# Side-chain replacements in a nanobody directed at a CHC2 zinc finger domain

The target was a bacterial protein containing a CHC2-type zinc finger domain. The site lay across several short β-strands and their adjoining loops, and the binder was a nanobody (VHH) of 114 residues.

Target sequence: MARIPEQEIERLKAEVSLQRLVEAKGVTLARQGKDWLGCCPFHADRTPSLVVSPGKNLWYCLGACATGGTVIDWVMKAERVSFRHAVELLRNDAPLTGPVVRQATVPKLAAPVGAGQSDHRRRGRR

Starting nanobody: QVQLVESGGGLVQAEGSLRLSCLVSGDVPYLILLGWYRQAPGKQREFVARIAITDRTAYADSVRGRFTISKDNSKKTLYLQMGSLQPEDTAVYYCRLVNGPSYWGQGTQVTVSS

All structures and outcomes described here were predicted by computation, and none was measured experimentally. Residues are numbered sequentially along each chain, without an antibody numbering scheme. Each round introduced replacements into the nanobody's complementarity-determining regions (CDRs) and was compared with the parent sequence, meaning the best design up to that point.

## Round 1: T54N

Binder Thr54, in CDR2, rested against target Tyr60 and hydrogen-bonded to it. As a variant of the parent sequence, T54N was predicted to be a stronger binder. Asparagine kept both interactions and added a hydrogen bond to target Asp35, probably because its amide reached farther than the threonine hydroxyl. The replacement was carried forward.

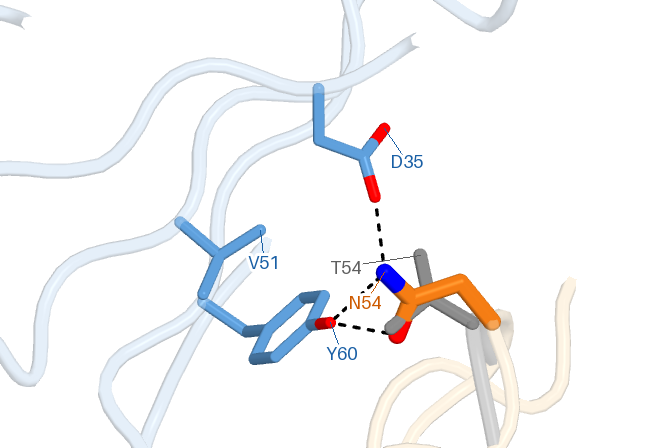
T54N near target Asp35, Val51 and Tyr60, with the old side chain in gray, the new one in orange and target residues in blue. Here and below, any dashes link polar atoms that lie close in one sampled model; only those that persist from model to model count as bonds in the text.

## Round 2: R50L/A52V

In CDR2, Arg50 lay against target Leu62 and hydrogen-bonded to its backbone, while Ala52 touched target Tyr60. In silico, the R50L/A52V variant's affinity declined sharply relative to the parent sequence. Leu50 still met Leu62 but could not form the hydrogen bond. Val52 touched both Tyr60 and Leu62, yet binder Leu33 and Asn54 lost their packing against Tyr60, suggesting that the added bulk disturbed the fit around the ring.

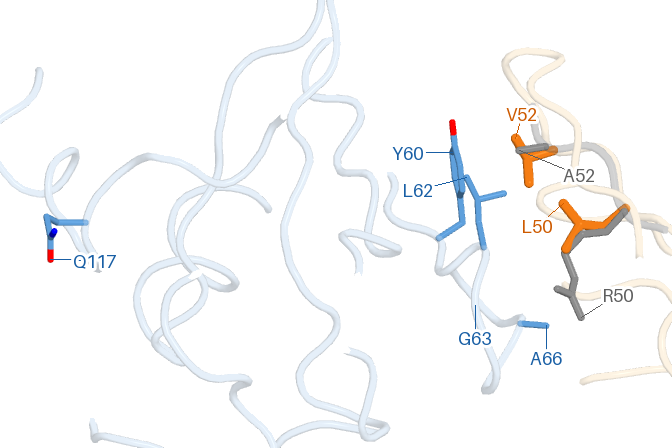
R50L/A52V near target Tyr60, Leu62, Gly63 and Ala66.

## Round 3: L33H/N54F/R56K/R96I

Leu33 of CDR1 contacted target Tyr60, Ala66 and Thr67, and Asn54 bonded to Asp35 and Tyr60. Arg56 of CDR2 formed a hydrogen bond with target Gln32 and a salt bridge with Asp35, while Arg96 of CDR3 bonded to the Ala66 backbone. The binder with all four replacements was predicted to underperform the parent sequence by a wide margin.

It adopted a different pose, with Phe54 against target Val16, Arg20 and Leu21, and the other new residues around target Leu89, Asn92 and Leu96. Altering so many polar anchors together may have left too little to hold the original site.

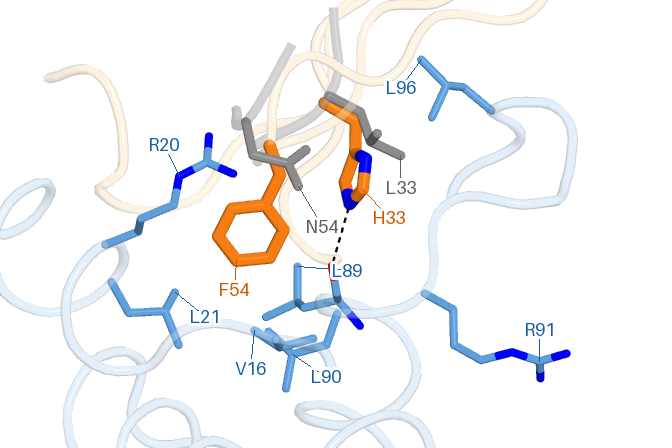
L33H and N54F near target Val16, Arg20, Leu21, Leu89 and Leu96, with the old binder superposed on the new pose.

## Round 4: V98T

Val98, in CDR3, sat against target Thr67 and Gly68. With V98T, predicted binding went down. Threonine retained the contact with Thr67 but lost that with Gly68. Because the two side chains are similar in shape, the result suggested that this spot suited a methyl group better than a hydroxyl.

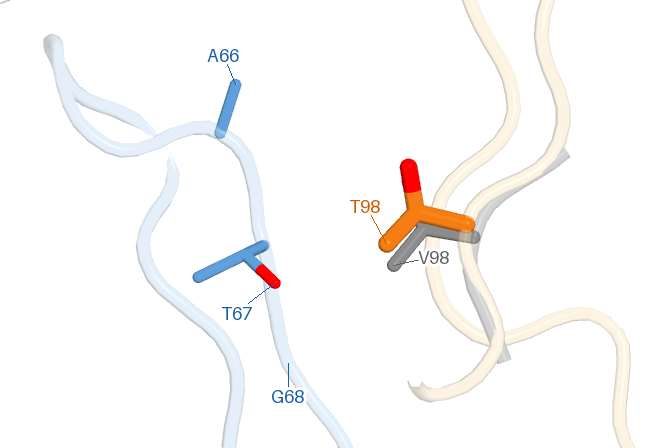
V98T beside target Ala66, Thr67 and Gly68.

## Round 5: N99H

Asn99, in CDR3, only grazed target Gly68. As a variant of the parent sequence, N99H was modelled as a weaker binder. Histidine brushed Gly68 and Thr70, and these marginal contacts did not explain the decline.

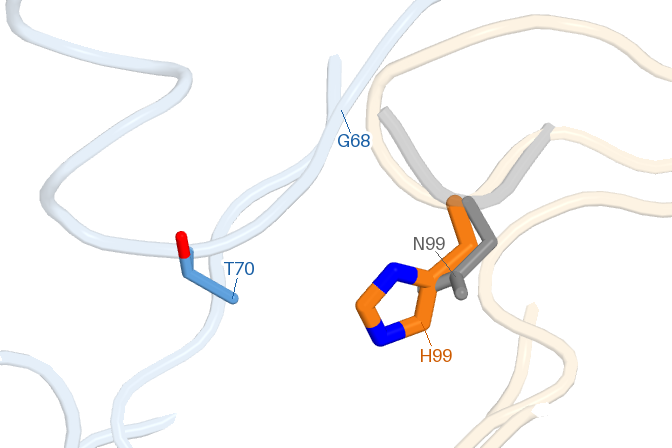
N99H beside target Gly68 and Thr70.

## Round 6: A52V

Binder Ala52, whose methyl group met target Tyr60, was here replaced alone. In silico, the A52V variant's affinity fell far below that of the parent sequence, and the complex could not be modelled reliably. The space beside Tyr60 was probably too tight for a β-branched side chain, which could also account for much of the loss in round 2.

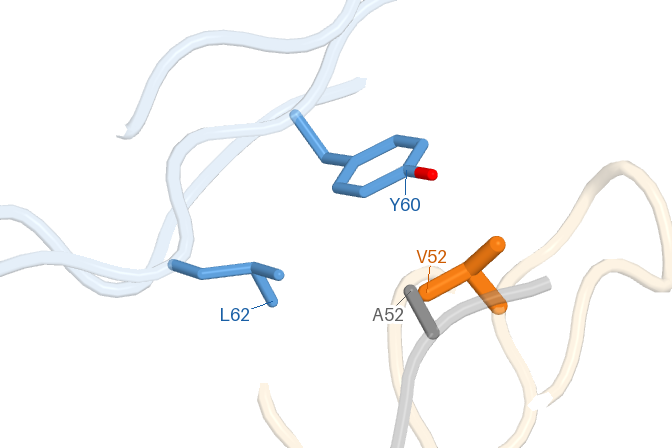
A52V beside target Tyr60 and Leu62.

## Round 7: P29S/I53Y/N54T/P101S

Pro29 of CDR1 and Pro101 of CDR3 had no persistent target contacts. In CDR2, Ile53 touched target Lys56 and Tyr60, and Asn54 bonded to Asp35 and Tyr60. The binder with P29S/I53Y/N54T/P101S was predicted to outbind the parent sequence.

Tyr53 spread across target Ser53, Lys56, Leu58 and Tyr60, and hydrogen-bonded to Ser53 and the Leu58 backbone. Neither serine engaged the target steadily, and the restored Thr54 kept Tyr60 but gave up Asp35. Binder Ile32 also lost contact with Tyr60, as did Arg56 with Leu62. The tyrosine, offering both a broad ring and a polar tip, was the likeliest source of the gain, although it was not tested alone. All four replacements were carried forward.

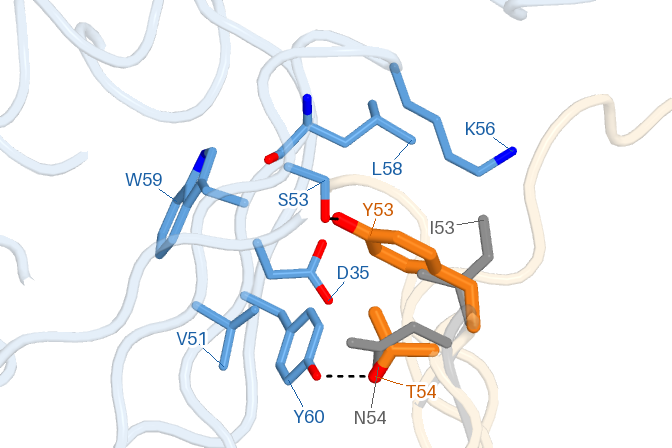
I53Y and N54T near target Asp35, Ser53, Lys56, Leu58 and Tyr60, with the old binder superposed on the new pose.

## Round 8: R56S

Binder Arg56 hydrogen-bonded to target Gln32 and paired with the charge of Asp35. With R56S, computed binding dropped steeply, and no dependable pose emerged. Serine is short and neutral, so it presumably could neither reach these partners nor complement the aspartate.

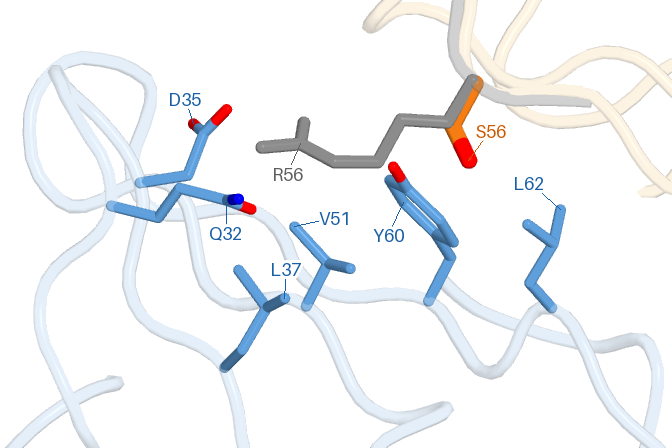
R56S, superposed on the parent pose, near target Gln32, Asp35, Leu37 and Leu62.

## Round 9: S29D/L33I/Y53R/G100Y

Ser29 had no regular partner, Leu33 contacted target Tyr60, Ala66 and Thr67, and Tyr53 covered the patch around target Ser53 and Leu58. Gly100 of CDR3 formed a main-chain hydrogen bond with target Gly68. As a variant of the parent sequence, S29D/L33I/Y53R/G100Y was predicted to be a much weaker binder. Its placement was uncertain. Arg53 may have been repelled by target Lys56, and Tyr100 may have crowded Gly68, but the effects could not be separated.

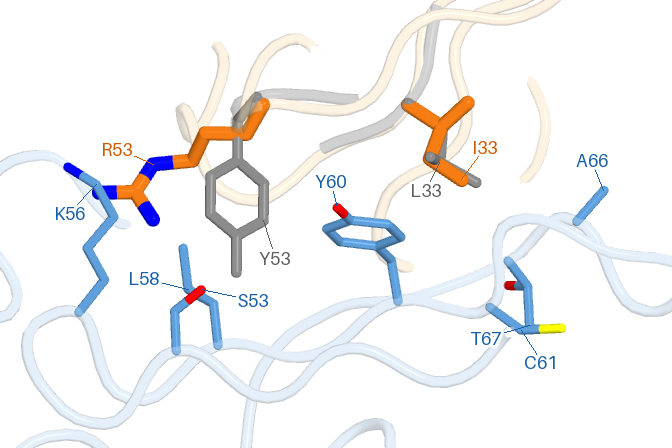
Y53R and L33I, superposed on the parent pose, near target Ser53, Lys56, Leu58, Tyr60 and Thr67.

## Round 10: D27N/Y30W/V98L/S101W

In CDR1, Asp27 made no lasting contact and Tyr30 leaned on target Leu58. In CDR3, Val98 met target Thr67 and Gly68, while Ser101 had no steady partner. In silico, this variant's affinity declined greatly relative to the parent sequence. No credible complex was obtained. Three of the replacements added bulk, which may have hindered close approach.

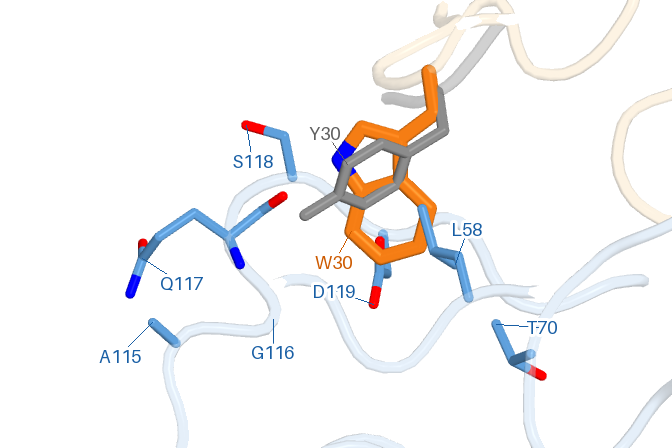
Y30W, superposed on the parent pose, near target Leu58, Thr70 and Ala115 through Asp119.

## Round 11: S29P/G100P

Ser29 did not consistently touch the target, whereas Gly100 bonded through its backbone to target Gly68. The binder with S29P/G100P was predicted to fall well short of the parent sequence, and its pose was unresolved. Earlier parents had accommodated Pro29, making Pro100 the more likely cause. Proline lacks an amide hydrogen and restricts the backbone, and either property could have disrupted the pairing with Gly68.

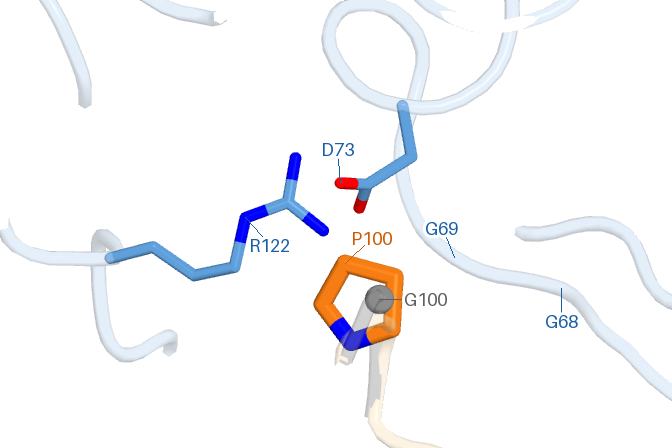
G100P, superposed on the parent pose, near target Gly68, Gly69 and Asp73.

## Round 12: D27N/R56I/R96M/G100T

Asp27 had no stable contact, but Arg56 engaged target Gln32 and Asp35, and Arg96 and Gly100 bonded to the backbones of target Ala66 and Gly68, respectively. With these four replacements, modelled binding went down sharply, leaving no trustworthy pose. Isoleucine and methionine could not reproduce the arginines' hydrogen bonds, and round 8 suggested that losing Arg56 might have been enough by itself.

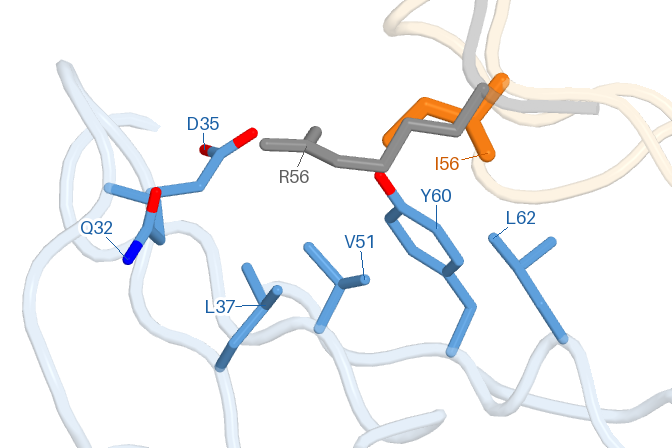
R56I near target Gln32, Asp35, Leu37 and Leu62.

## Round 13: Y30F/A52F/Y53R/A58L

Binder Tyr30 touched target Leu58, Ala52 touched Tyr60, and Tyr53 bonded to Ser53 and the Leu58 backbone. Binder Ala58, in CDR2, met target Leu62. As a variant of the parent sequence, Y30F/A52F/Y53R/A58L was expected to bind far more weakly. It could not be placed with confidence. Phenylalanine was unlikely to fit at position 52, where valine already seemed too large, and removing the Tyr53 ring may have added to the loss.

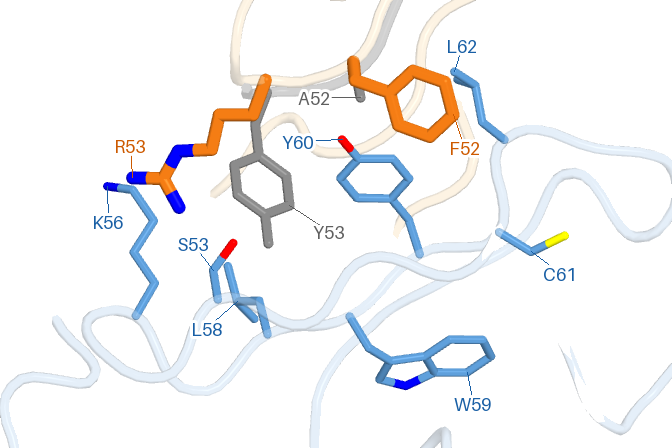
Y53R and A52F, superposed on the parent pose, near target Ser53, Lys56, Leu58, Tyr60 and Leu62.

## Round 14: L33P

Binder Leu33 spanned target Tyr60, Ala66 and Thr67. In silico, the L33P variant's affinity dropped far below that of the parent sequence, with no well-defined binding mode. Proline probably could not fill the space between strand and loop, and it may also have distorted CDR1.

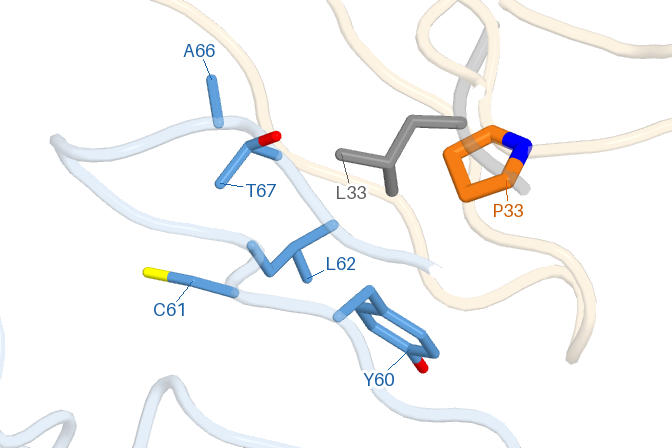
L33P, superposed on the parent pose, near target Tyr60, Ala66 and Thr67.

## Round 15: R56N/S101T

Arg56 held target Gln32 and Asp35, while Ser101 had no sustained contact. The binder with R56N/S101T was predicted to underperform the parent sequence substantially. The pose changed, and neither new residue engaged the target steadily. Together with round 8, this suggested that polarity alone at position 56 could not substitute for arginine's length and charge.

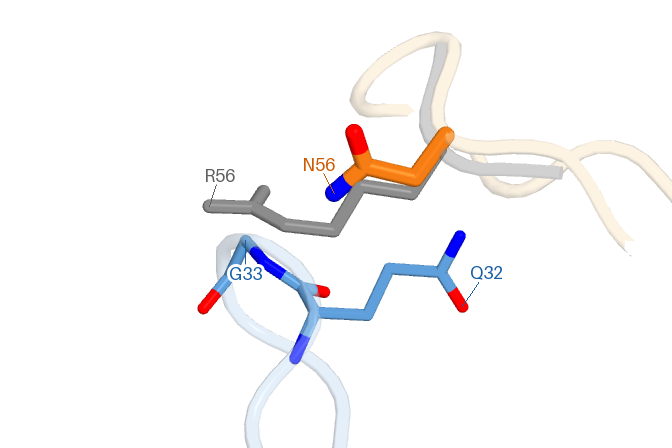
R56N near target Gln32 and Gly33, with the old binder superposed on the new pose.

## Round 16: Y30E/A58L

Binder Tyr30 rested on target Leu58, and binder Ala58 on target Leu62. With Y30E/A58L, predicted binding went up. Both new residues kept the same partners, so the contacts did not settle the cause. Leucine may have buried more of Leu62, and glutamate may have benefited from the nearby charge of target Lys56, although no salt bridge was seen. Both replacements were carried forward.

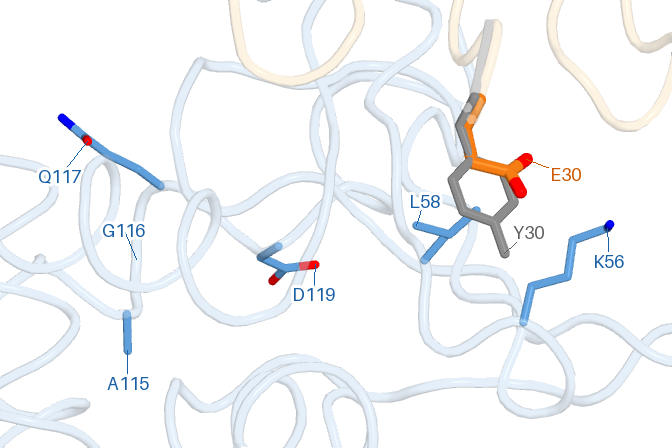
Y30E near target Lys56, Leu58 and Ala115 through Gln117.

## Round 17: L33P/Y53Q

Leu33 and Tyr53 both touched target Tyr60, with Leu33 extending to Ala66 and Thr67, and Tyr53 to Ser53, Lys56 and Leu58. As a variant of the parent sequence, L33P/Y53Q was computed to be a far weaker binder. No reliable arrangement was found. L33P alone had been similarly damaging, so the result said little about glutamine.

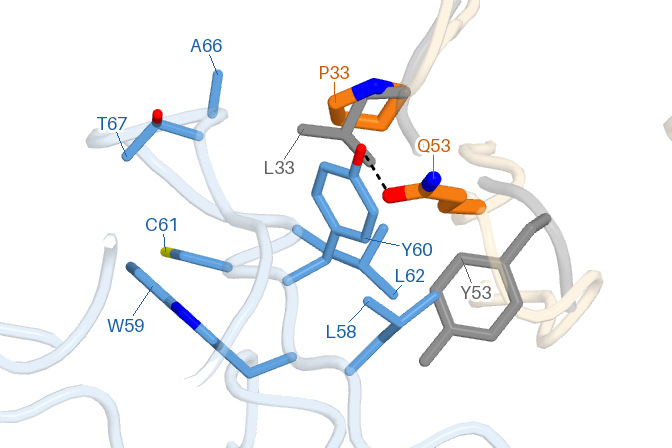
Y53Q and L33P near target Leu58, Tyr60, Ala66 and Thr67.

## Round 18: E30I/T54N/L58K/V98T

Binder Glu30 contacted target Leu58, Thr54 bonded to Tyr60, binder Leu58 lay against target Leu62, and Val98 met Thr67. In silico, this variant's affinity declined steeply relative to the parent sequence, and its orientation was uncertain. Separately and in earlier parents, T54N had helped and V98T had hurt. Placing a charged lysine against Leu62 may have imposed a further cost.

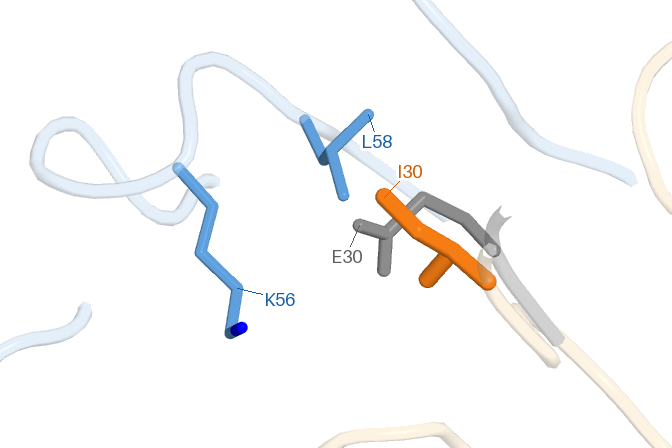
E30I, superposed on the parent pose, near target Lys56 and Leu58.

## Round 19: R50N/Y53F/T54N/G100D

Arg50 bonded to the backbones of target Leu62 and Gly63, Tyr53 to Ser53 and the Leu58 backbone, Thr54 to Tyr60, and Gly100 to Gly68. The binder with R50N/Y53F/T54N/G100D was predicted to trail the parent sequence by a large margin. It yielded no convincing complex. The shorter Asn50, the missing hydroxyl of Phe53 and the added side chain of Asp100 could each have compromised hydrogen bonding, but none was isolated.

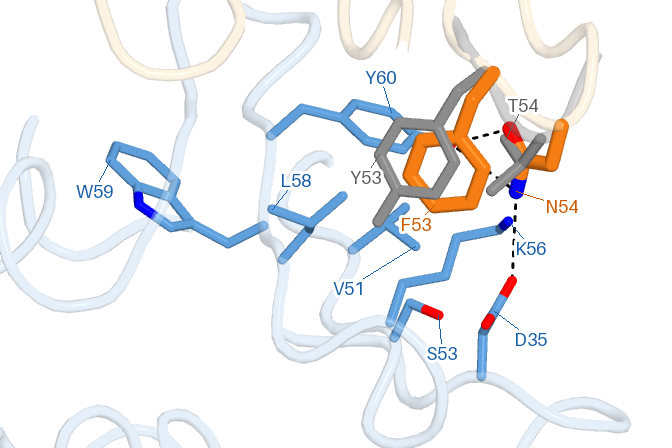
Y53F and T54N near target Asp35, Ser53, Lys56, Leu58 and Tyr60.

## Final design

The best design was the variant from round 16, which differed from the start by P29S/Y30E/I53Y/A58L/P101S. It was predicted to bind far better than the starting nanobody, and its interface was modelled with confidence.

Final nanobody: QVQLVESGGGLVQAEGSLRLSCLVSGDVSELILLGWYRQAPGKQREFVARIAYTDRTLYADSVRGRFTISKDNSKKTLYLQMGSLQPEDTAVYYCRLVNGSSYWGQGTQVTVSS

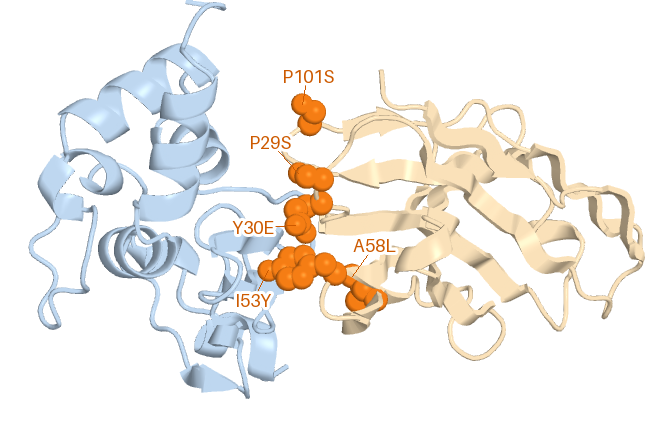
The final complex, with the target in pale blue, the binder in pale orange and side chains that differ from the start as orange spheres.

## What the predictions favored at this target

The predictions favored a close fit around target Tyr60, supplied by binder Leu33, a small Ala52, Tyr53 and a hydrogen-bonding residue at position 54, either threonine or asparagine. Tyrosine at 53 also appeared well suited to the mixed polar and nonpolar patch at target Ser53, Lys56 and Leu58. Nonpolar binder residues completed the surface, with Ile32 against target Leu58, Gly68 and Gly69, Val98 against Thr67, and Leu58 against Leu62. Position 30 did not need an aromatic ring.

Around this core, the favored designs used binder Arg50 and Arg96 to reach the target backbone at Leu62, Gly63 and Ala66, and Gly100 to pair with Gly68. Arg56 reached target Gln32, although its salt bridge with Asp35 was absent from the final model. The evidence for Arg56 included a single replacement, whereas positions 50, 96 and 100 were changed only in combinations.

The predictions most clearly disfavored added bulk at position 52, proline at 33 and short neutral residues at 56, and less strongly disfavored threonine at 98 and histidine at 99. Every variant that removed one of the three interface arginines or Gly100 was predicted to bind far more weakly.